# Side-chain edits in a nanobody against a nucleotidyl transferase domain protein

The target was the polymerase nucleotidyl transferase domain-containing protein of Candidatus Magnetominusculus xianensis.

Target sequence: MATRSNTTSKELLLKIKELQPELKKRFSVRSIGLFGSTATGLSNEQSDVDILVELDEPTFDHYMELKFRLEEALGCDVDLVLKDTLKPRLKPIIEKEVRYG

Starting nanobody, numbered sequentially along the chain: EVQLVESGGGVVQPGGSLRLSCVASRITVEDHLMAWYRQTPGNQRDWLATIWTNGRTEYADSVKGRFTVSRDNAKNTVYLQMNSLRPEDTALYYCRDGVKSYWGQGTLVTVSS

The two are predicted to dock like this:
Amino acid sequence: MATRSNTTSKELLLKIKELQPELKKRFSVRSIGLFGSTATGLSNEQSDVDILVELDEPTFDHYMELKFRLEEALGCDVDLVLKDTLKPRLKPIIEKEVRYG
Amino acid sequence: EVQLVESGGGVVQPGGSLRLSCVASRITVEDHLMAWYRQTPGNQRDWLATIWTNGRTEYADSVKGRFTVSRDNAKNTVYLQMNSLRPEDTALYYCRDGVKSYWGQGTLVTVSS
């Protein structure tokens, strides 16, 4: 039987995939994926969703507007991380678990 | 629950300087992007400056060259150094954790002769 966390992860990735043309146009998103407990299937419904992004124009305005748009679309709080701000030791760990949309 | 406590506001003459502090609890400022905003009555909060997790800083045009954001990771504190203050800098100043979207309670800066 499928776990609720796996089903939720697939639903979130589908929504993210549907949003990508808008996200690219409005916020310069180059890549977007899930990581953390949501991506590994260990989250509950109250957990924040961890999202890793690359932006072509990584301004604070694009970051905050993207975060708000994702929270609106996904119906949950989003921990949004710019890939280029990851500490070097964390980058390979997160990249192994990230699931891109 | 995350708490952000701003301090260091006060009354200063035009051309003066102030240093604001934002002490964080339940988050590590080094691991979160942290931002400064200000608000005047009847207006939305205006973004001023951000320090990203990798240490990169970014400023609104209105304060670039006059304001500097920094952090002291050992004290879990973010600072806003404000130089060459003008009457239009009078506002309630807030720090914000951009990752979790938490706000502080604000510290008042008044610039008047």

All structures and outcomes reported here were predicted by a model, not measured experimentally.

## 1. Asn54 to His, Lys100 to Trp

With Asn54 to His and Lys100 to Trp, predicted binding was greatly weakened relative to the reference, the best design so far and here the starting nanobody. Asn54 had hydrogen-bonded to the backbone of target Asp84, and Lys100 had formed salt bridges with target Asp48 and Asp79. The variant could not be placed reliably, possibly because tryptophan offers those acids no charge.

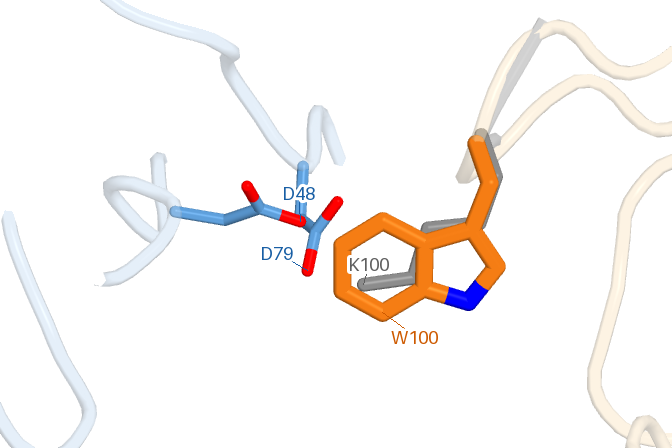
Lys100 to Trp near target Asp48 and Asp79, laid onto the earlier design's pose, with the old side chain gray, the new one orange and target residues blue. These views use one predicted model apiece and draw its polar contacts as dashes; the text follows the consensus of the predictions, so the two can differ.

## 2. Asn54 to Gln, Lys100 to Trp

The variant with Asn54 to Gln and Lys100 to Trp was expected to bind far less tightly than the reference. Glutamine preserved the amide at position 54, yet the pose was again uncertain. Suspicion fell on the shared loss of lysine, although neither edit was isolated.

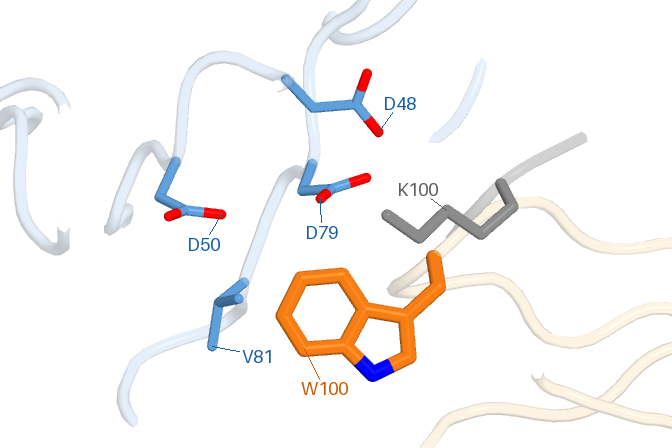
Lys100 to Trp near target Asp48, Asp50, Asp79 and Val81.

## 3. Trp52 to Phe, Lys100 to His

Trp52 to Phe with Lys100 to His probably made a much worse binder. Trp52 had lain against target Phe60, Tyr63, Leu82 and Thr85. A smaller ring may cover that surface poorly, and a mostly neutral histidine is a weak substitute for lysine. No dependable pose emerged.

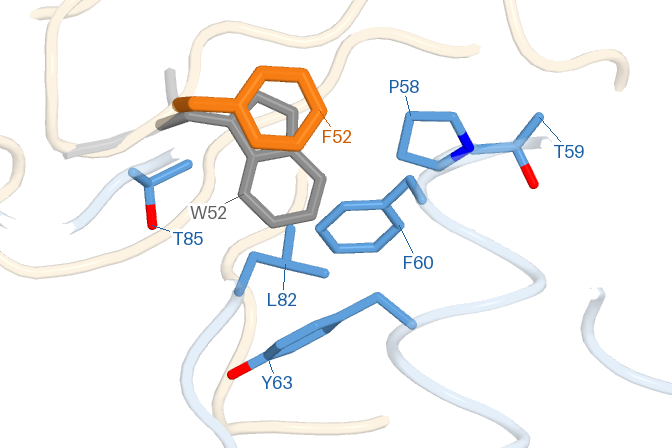
Trp52 to Phe near target Phe60, Tyr63, Leu82 and Thr85.

## 4. Leu33 to Met, Ala35 to Met

The variant carrying Leu33 to Met and Ala35 to Met bound far worse in the model. Both original CDR1 residues had touched target Phe60, and Leu33 also met target Tyr63. The binding mode became uncertain, perhaps because the longer side chains crowded these rings.

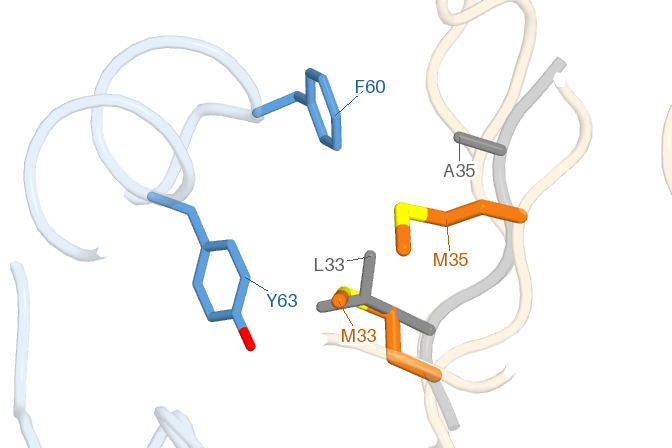
Leu33 to Met and Ala35 to Met near target Phe60 and Tyr63.

## 5. Thr53 to Gln, Ser101 to Asn

When Thr53 to Gln and Ser101 to Asn were made, predicted binding was better. Gln53 lost threonine's hydrogen bond to the backbone of target Thr85 but still hydrogen-bonded to that residue and rested against it. Ser101 had only grazed target Met64 and Lys67, whereas Asn101 reached target Phe68. Binder Trp52 also gained contact with target Thr59. The added packing may explain the gain, and both edits entered the reference.

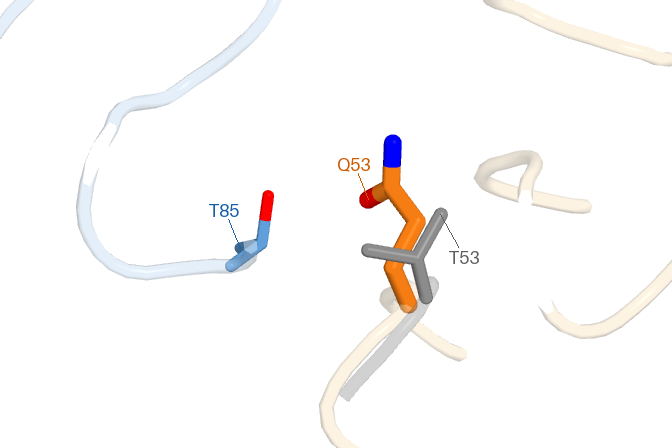
Thr53 to Gln beside target Thr85.

## 6. Trp52 to Phe, Arg96 to Pro

Against the new reference, the variant with Trp52 to Phe and Arg96 to Pro was computed to bind far more weakly. Arg96 had only skimmed target Met64 and Phe68, but proline could have distorted CDR3. Shrinking the broadly engaged Trp52 could equally explain why no clear pose was found.

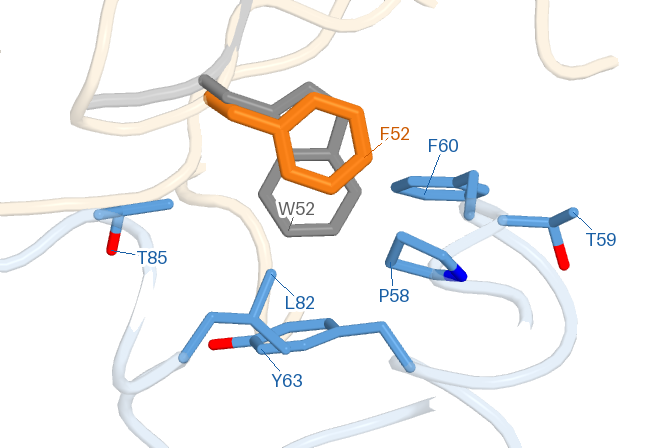
Trp52 to Phe near target Thr59, Phe60, Tyr63, Leu82 and Thr85.

## 7. Thr28 to Ser

Thr28 to Ser left predicted binding essentially unchanged and was not retained. Neither side chain at this CDR1 position made lasting contact with the target, so the lost methyl group presumably mattered little.

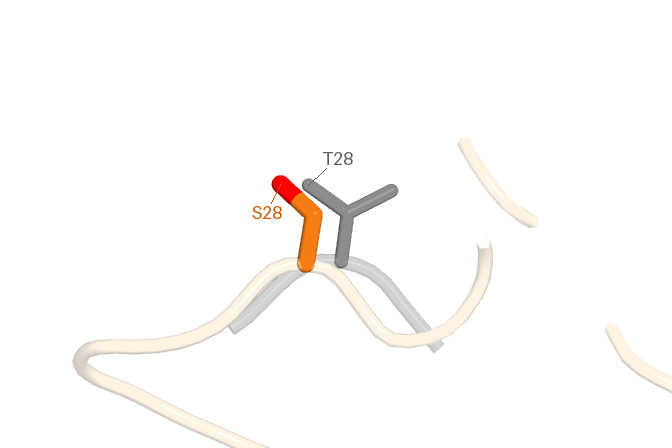
Thr28 to Ser, with no target residue close enough to be drawn.

## 8. Thr50 to His, Glu58 to Arg

The variant with Thr50 to His and Glu58 to Arg was expected to bind much less tightly. Thr50 had touched target Phe60, while Glu58 lay against target Thr59 and Phe60 and hydrogen-bonded to the latter's backbone. Added bulk or charge reversal could each have disturbed this site, and the pose was unresolved.

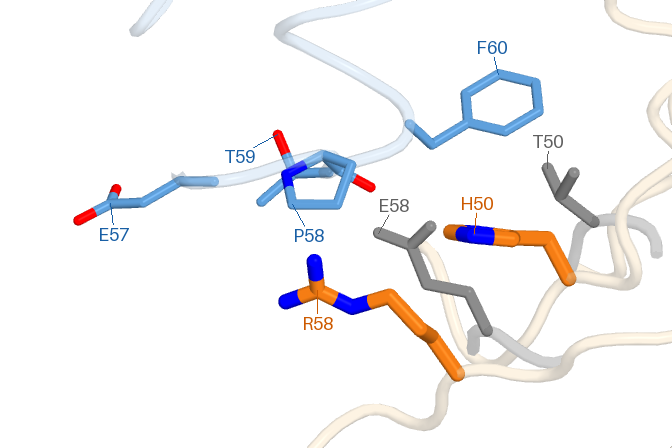
Thr50 to His and Glu58 to Arg near target Glu57, Pro58, Thr59 and Phe60.

## 9. Lys100 to Leu

Lys100 to Leu alone probably gave a far worse binder. The salt bridges to target Asp48 and Asp79 vanished, and leucine found no stable contact. Neighbouring binder Val99 also lost its packing against target Asp79. This suggested that the lysine anchored CDR3 to the acidic patch.

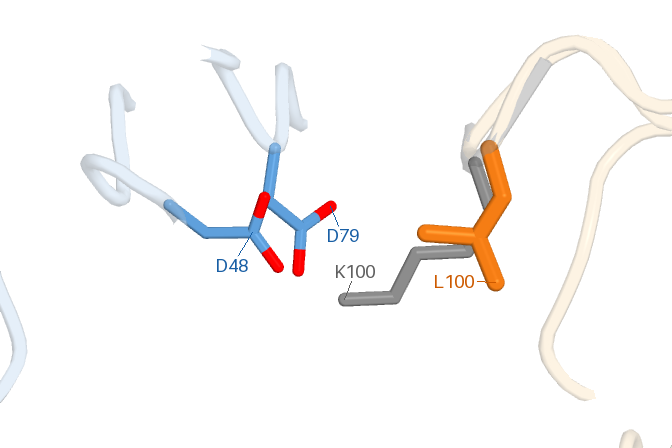
Lys100 to Leu near target Asp48 and Asp79.

## 10. Thr50 to Ala

The Thr50 to Ala variant bound better in the model and became the reference. Both side chains touched target Phe60, so the contacts did not explain the gain. A smaller residue without a hydroxyl may have accommodated the nonpolar ring more comfortably.

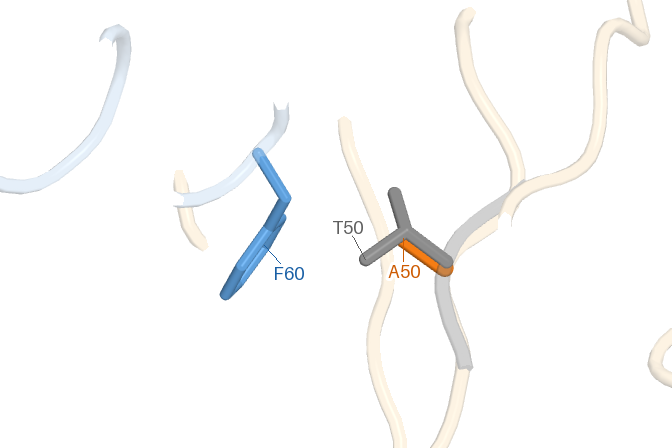
Thr50 to Ala beside target Phe60.

## 11. Glu58 to Tyr

When Glu58 to Tyr was made, predicted binding was much poorer, and the variant could not be positioned with certainty. A carboxylate readily accepts a backbone hydrogen bond, and the bulkier tyrosine probably could not reproduce the fit at target Thr59 and Phe60.

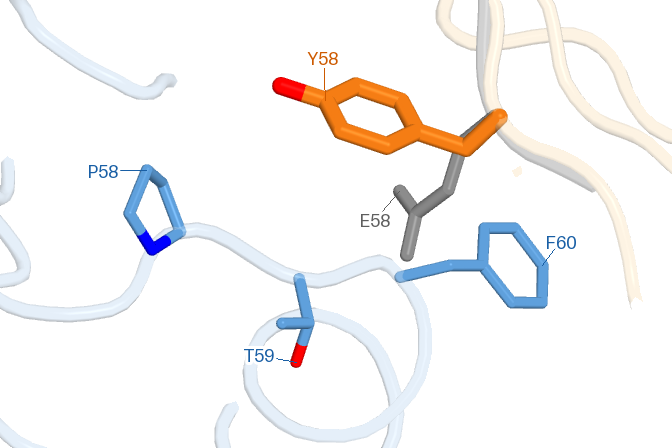
Glu58 to Tyr near target Pro58, Thr59 and Phe60, laid onto the earlier design's pose.

## 12. Gln53 to Leu, Arg96 to Met

The variant with Gln53 to Leu and Arg96 to Met was computed to bind about the same as the reference. Gln53 by now only rested against target Thr85, and leucine did likewise. Met96 met target Met64 more fully than arginine had, without net benefit. Neither edit was kept.

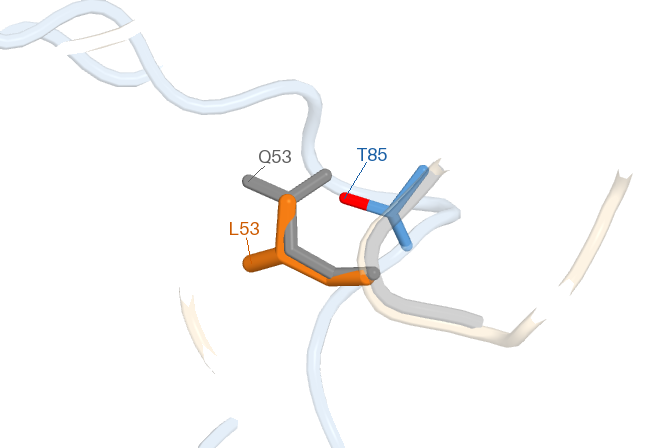
Gln53 to Leu beside target Thr85.

## 13. Arg96 to Leu, Val99 to Leu

With Arg96 to Leu and Val99 to Leu, predicted binding improved, and both edits were carried forward. Leu96 brushed target Phe60 and Met64, where arginine had brushed Met64 and Phe68. Leu99 kept valine's backbone hydrogen bond to target Lys67 and its contact with target Asp79, while binder Trp52 lost target Thr59. These contacts did not account for the gain, though removing a charge beside nonpolar residues may have contributed.

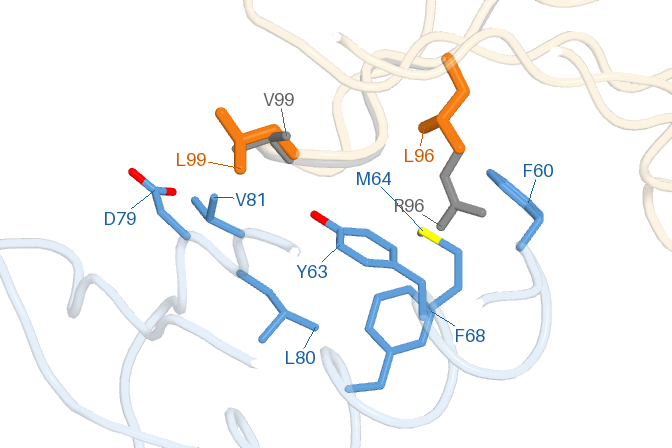
Arg96 to Leu and Val99 to Leu near target Phe60, Met64, Phe68 and Asp79.

## 14. Leu96 to Phe, Leu99 to Phe

The variant with Leu96 to Phe and Leu99 to Phe was expected to bind about as well as the reference. Phe96 settled against target Phe60 and Met64, and Phe99 added target Leu80 and Val81 to leucine's contacts. Binder Lys100, however, lost its packing against target Asp79, which may have offset the extra coverage. The leucines were retained.

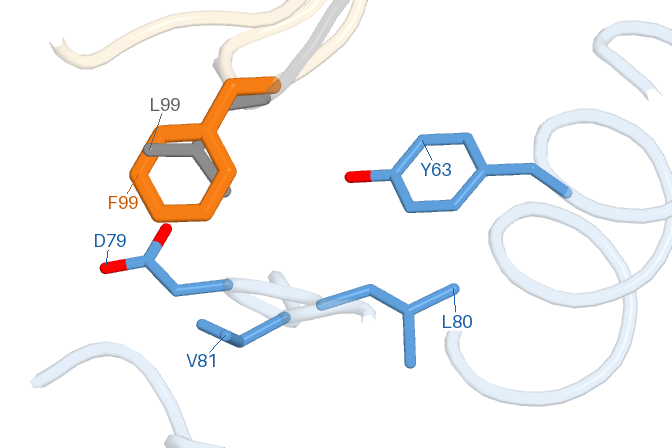
Leu99 to Phe near target Tyr63, Asp79, Leu80 and Val81.

## 15. Leu33 to Met, Gly98 to Trp

Leu33 to Met with Gly98 to Trp probably produced a much worse binder. Gly98 had lightly touched target Tyr63, Met64 and Lys67, where an indole may not fit. Methionine could also have upset the packing at target Phe60 and Tyr63. No reliable pose remained to distinguish these effects.

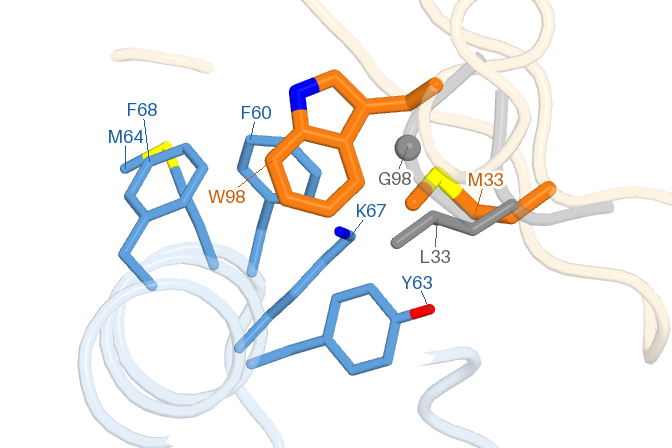
Leu33 to Met and Gly98 to Trp near target Phe60, Tyr63, Met64 and Lys67.

## 16. Ala50 to Gln, Lys100 to Arg

The variant carrying Ala50 to Gln and Lys100 to Arg bound far worse in the model, with an uncertain pose. Arginine preserved the charge facing target Asp48 and Asp79 but changed its shape, while glutamine put polar bulk beside target Phe60. Either could have been responsible.

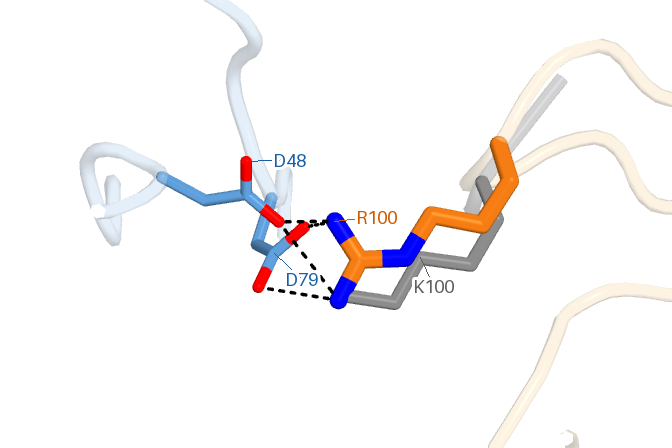
Lys100 to Arg near target Asp48 and Asp79.

## 17. Gly98 to Tyr

When Gly98 to Tyr was made, predicted binding was far poorer. Tyrosine lay against target Phe60, Tyr63, Met64 and Lys67, engaging more surface than glycine had, but binder Asn101 lost contact with target Phe68. The ring may have displaced CDR3, or the loop may have needed glycine's backbone freedom.

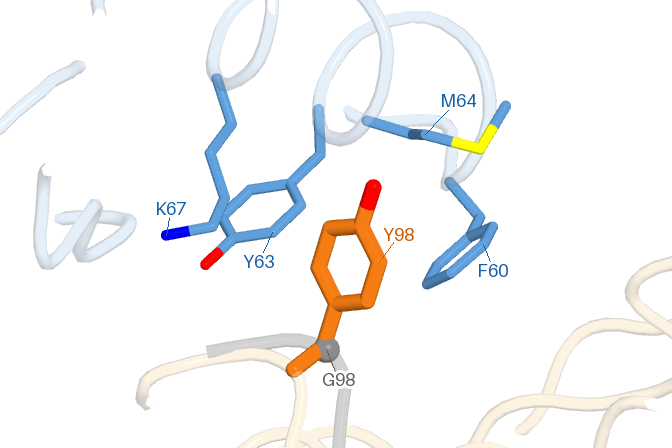
Gly98 to Tyr near target Phe60, Tyr63, Met64 and Lys67.

## 18. Leu33 to Arg, Ala50 to Ser

Compared with the reference, the variant with Leu33 to Arg and Ala50 to Ser was computed to bind much more weakly and lacked a trustworthy pose. Both edits added polarity where nonpolar residues had met target Phe60. Since threonine had been tolerated at position 50, the charge at position 33 seemed the likelier cause.

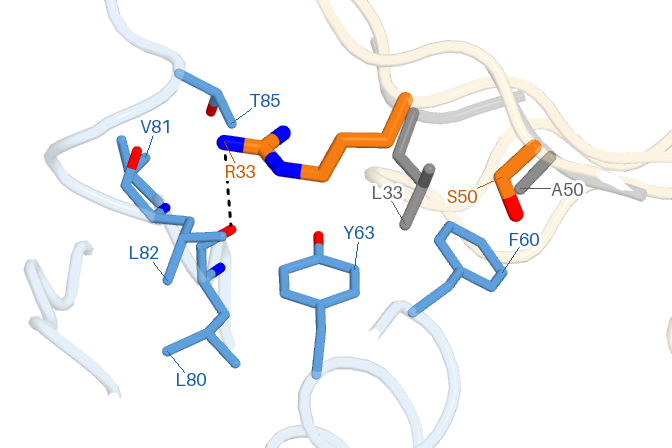
Leu33 to Arg and Ala50 to Ser near target Phe60 and Tyr63.

## 19. Arg56 to Met, Gly98 to Phe

With Arg56 to Met and Gly98 to Phe, predicted binding was greatly weakened, and the pose was undetermined. Methionine's side chain could not replace arginine's hydrogen bond to the backbone of target Pro58. Phenylalanine may also have crowded the target helix around Tyr63 and Met64.

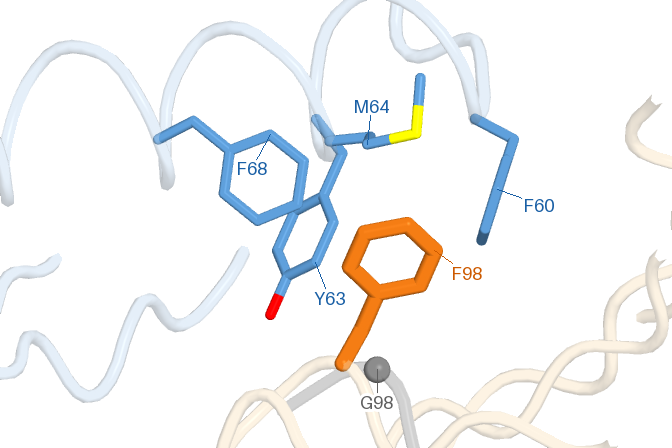
Gly98 to Phe near target Phe60, Tyr63, Met64 and Phe68.

## Final design and target preferences

The best design was variant 13, which carried Thr50 to Ala, Thr53 to Gln, Arg96 to Leu, Val99 to Leu and Ser101 to Asn. It was predicted to bind far better than the starting nanobody, with a confidently modelled interface.

Final sequence: EVQLVESGGGVVQPGGSLRLSCVASRITVEDHLMAWYRQTPGNQRDWLAAIWQNGRTEYADSVKGRFTVSRDNAKNTVYLQMNSLRPEDTALYYCLDGLKNYWGQGTLVTVSS

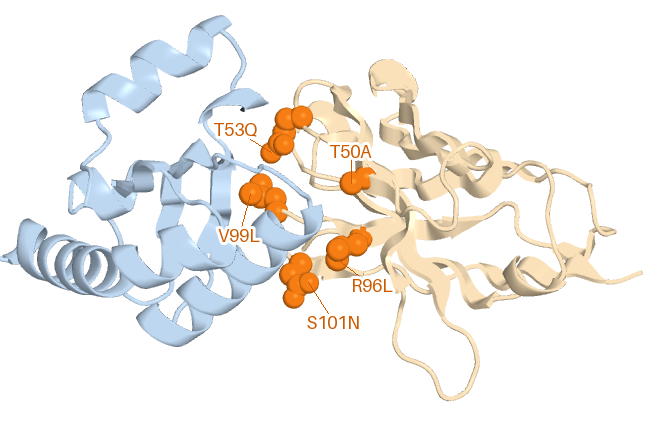
The final complex, with the target pale blue, the binder pale orange and side chains that differ from the start as orange spheres.

The predictions favored a close, largely nonpolar fit around target Phe60, formed by binder Leu33, Ala35, Tyr37, Trp47, Ala50 and Trp52. Alanine was preferred to threonine at position 50. Variants that altered Leu33, Ala35 or Trp52 all fared badly, though each carried a second edit.

Among the polar contacts, the predictions most clearly favored keeping binder Lys100 against target Asp48 and Asp79, and binder Glu58 at the backbone of target Phe60. The final interface also retained a salt bridge from binder Asp31 to target Lys87, and hydrogen bonds from binder Asn54 and Arg56 to the backbone of target Asp84 and Pro58.

Binder positions 53, 96 and 99 were more permissive: glutamine or leucine served at 53, and paired leucines or phenylalanines at 96 and 99. Binder Asn101 extended the interface to target Phe68. The predictions argued against an aromatic ring in place of Gly98 or Glu58, against losing the charge at position 100, and against adding bulk or charge around target Phe60 at binder positions 33, 35 and 50.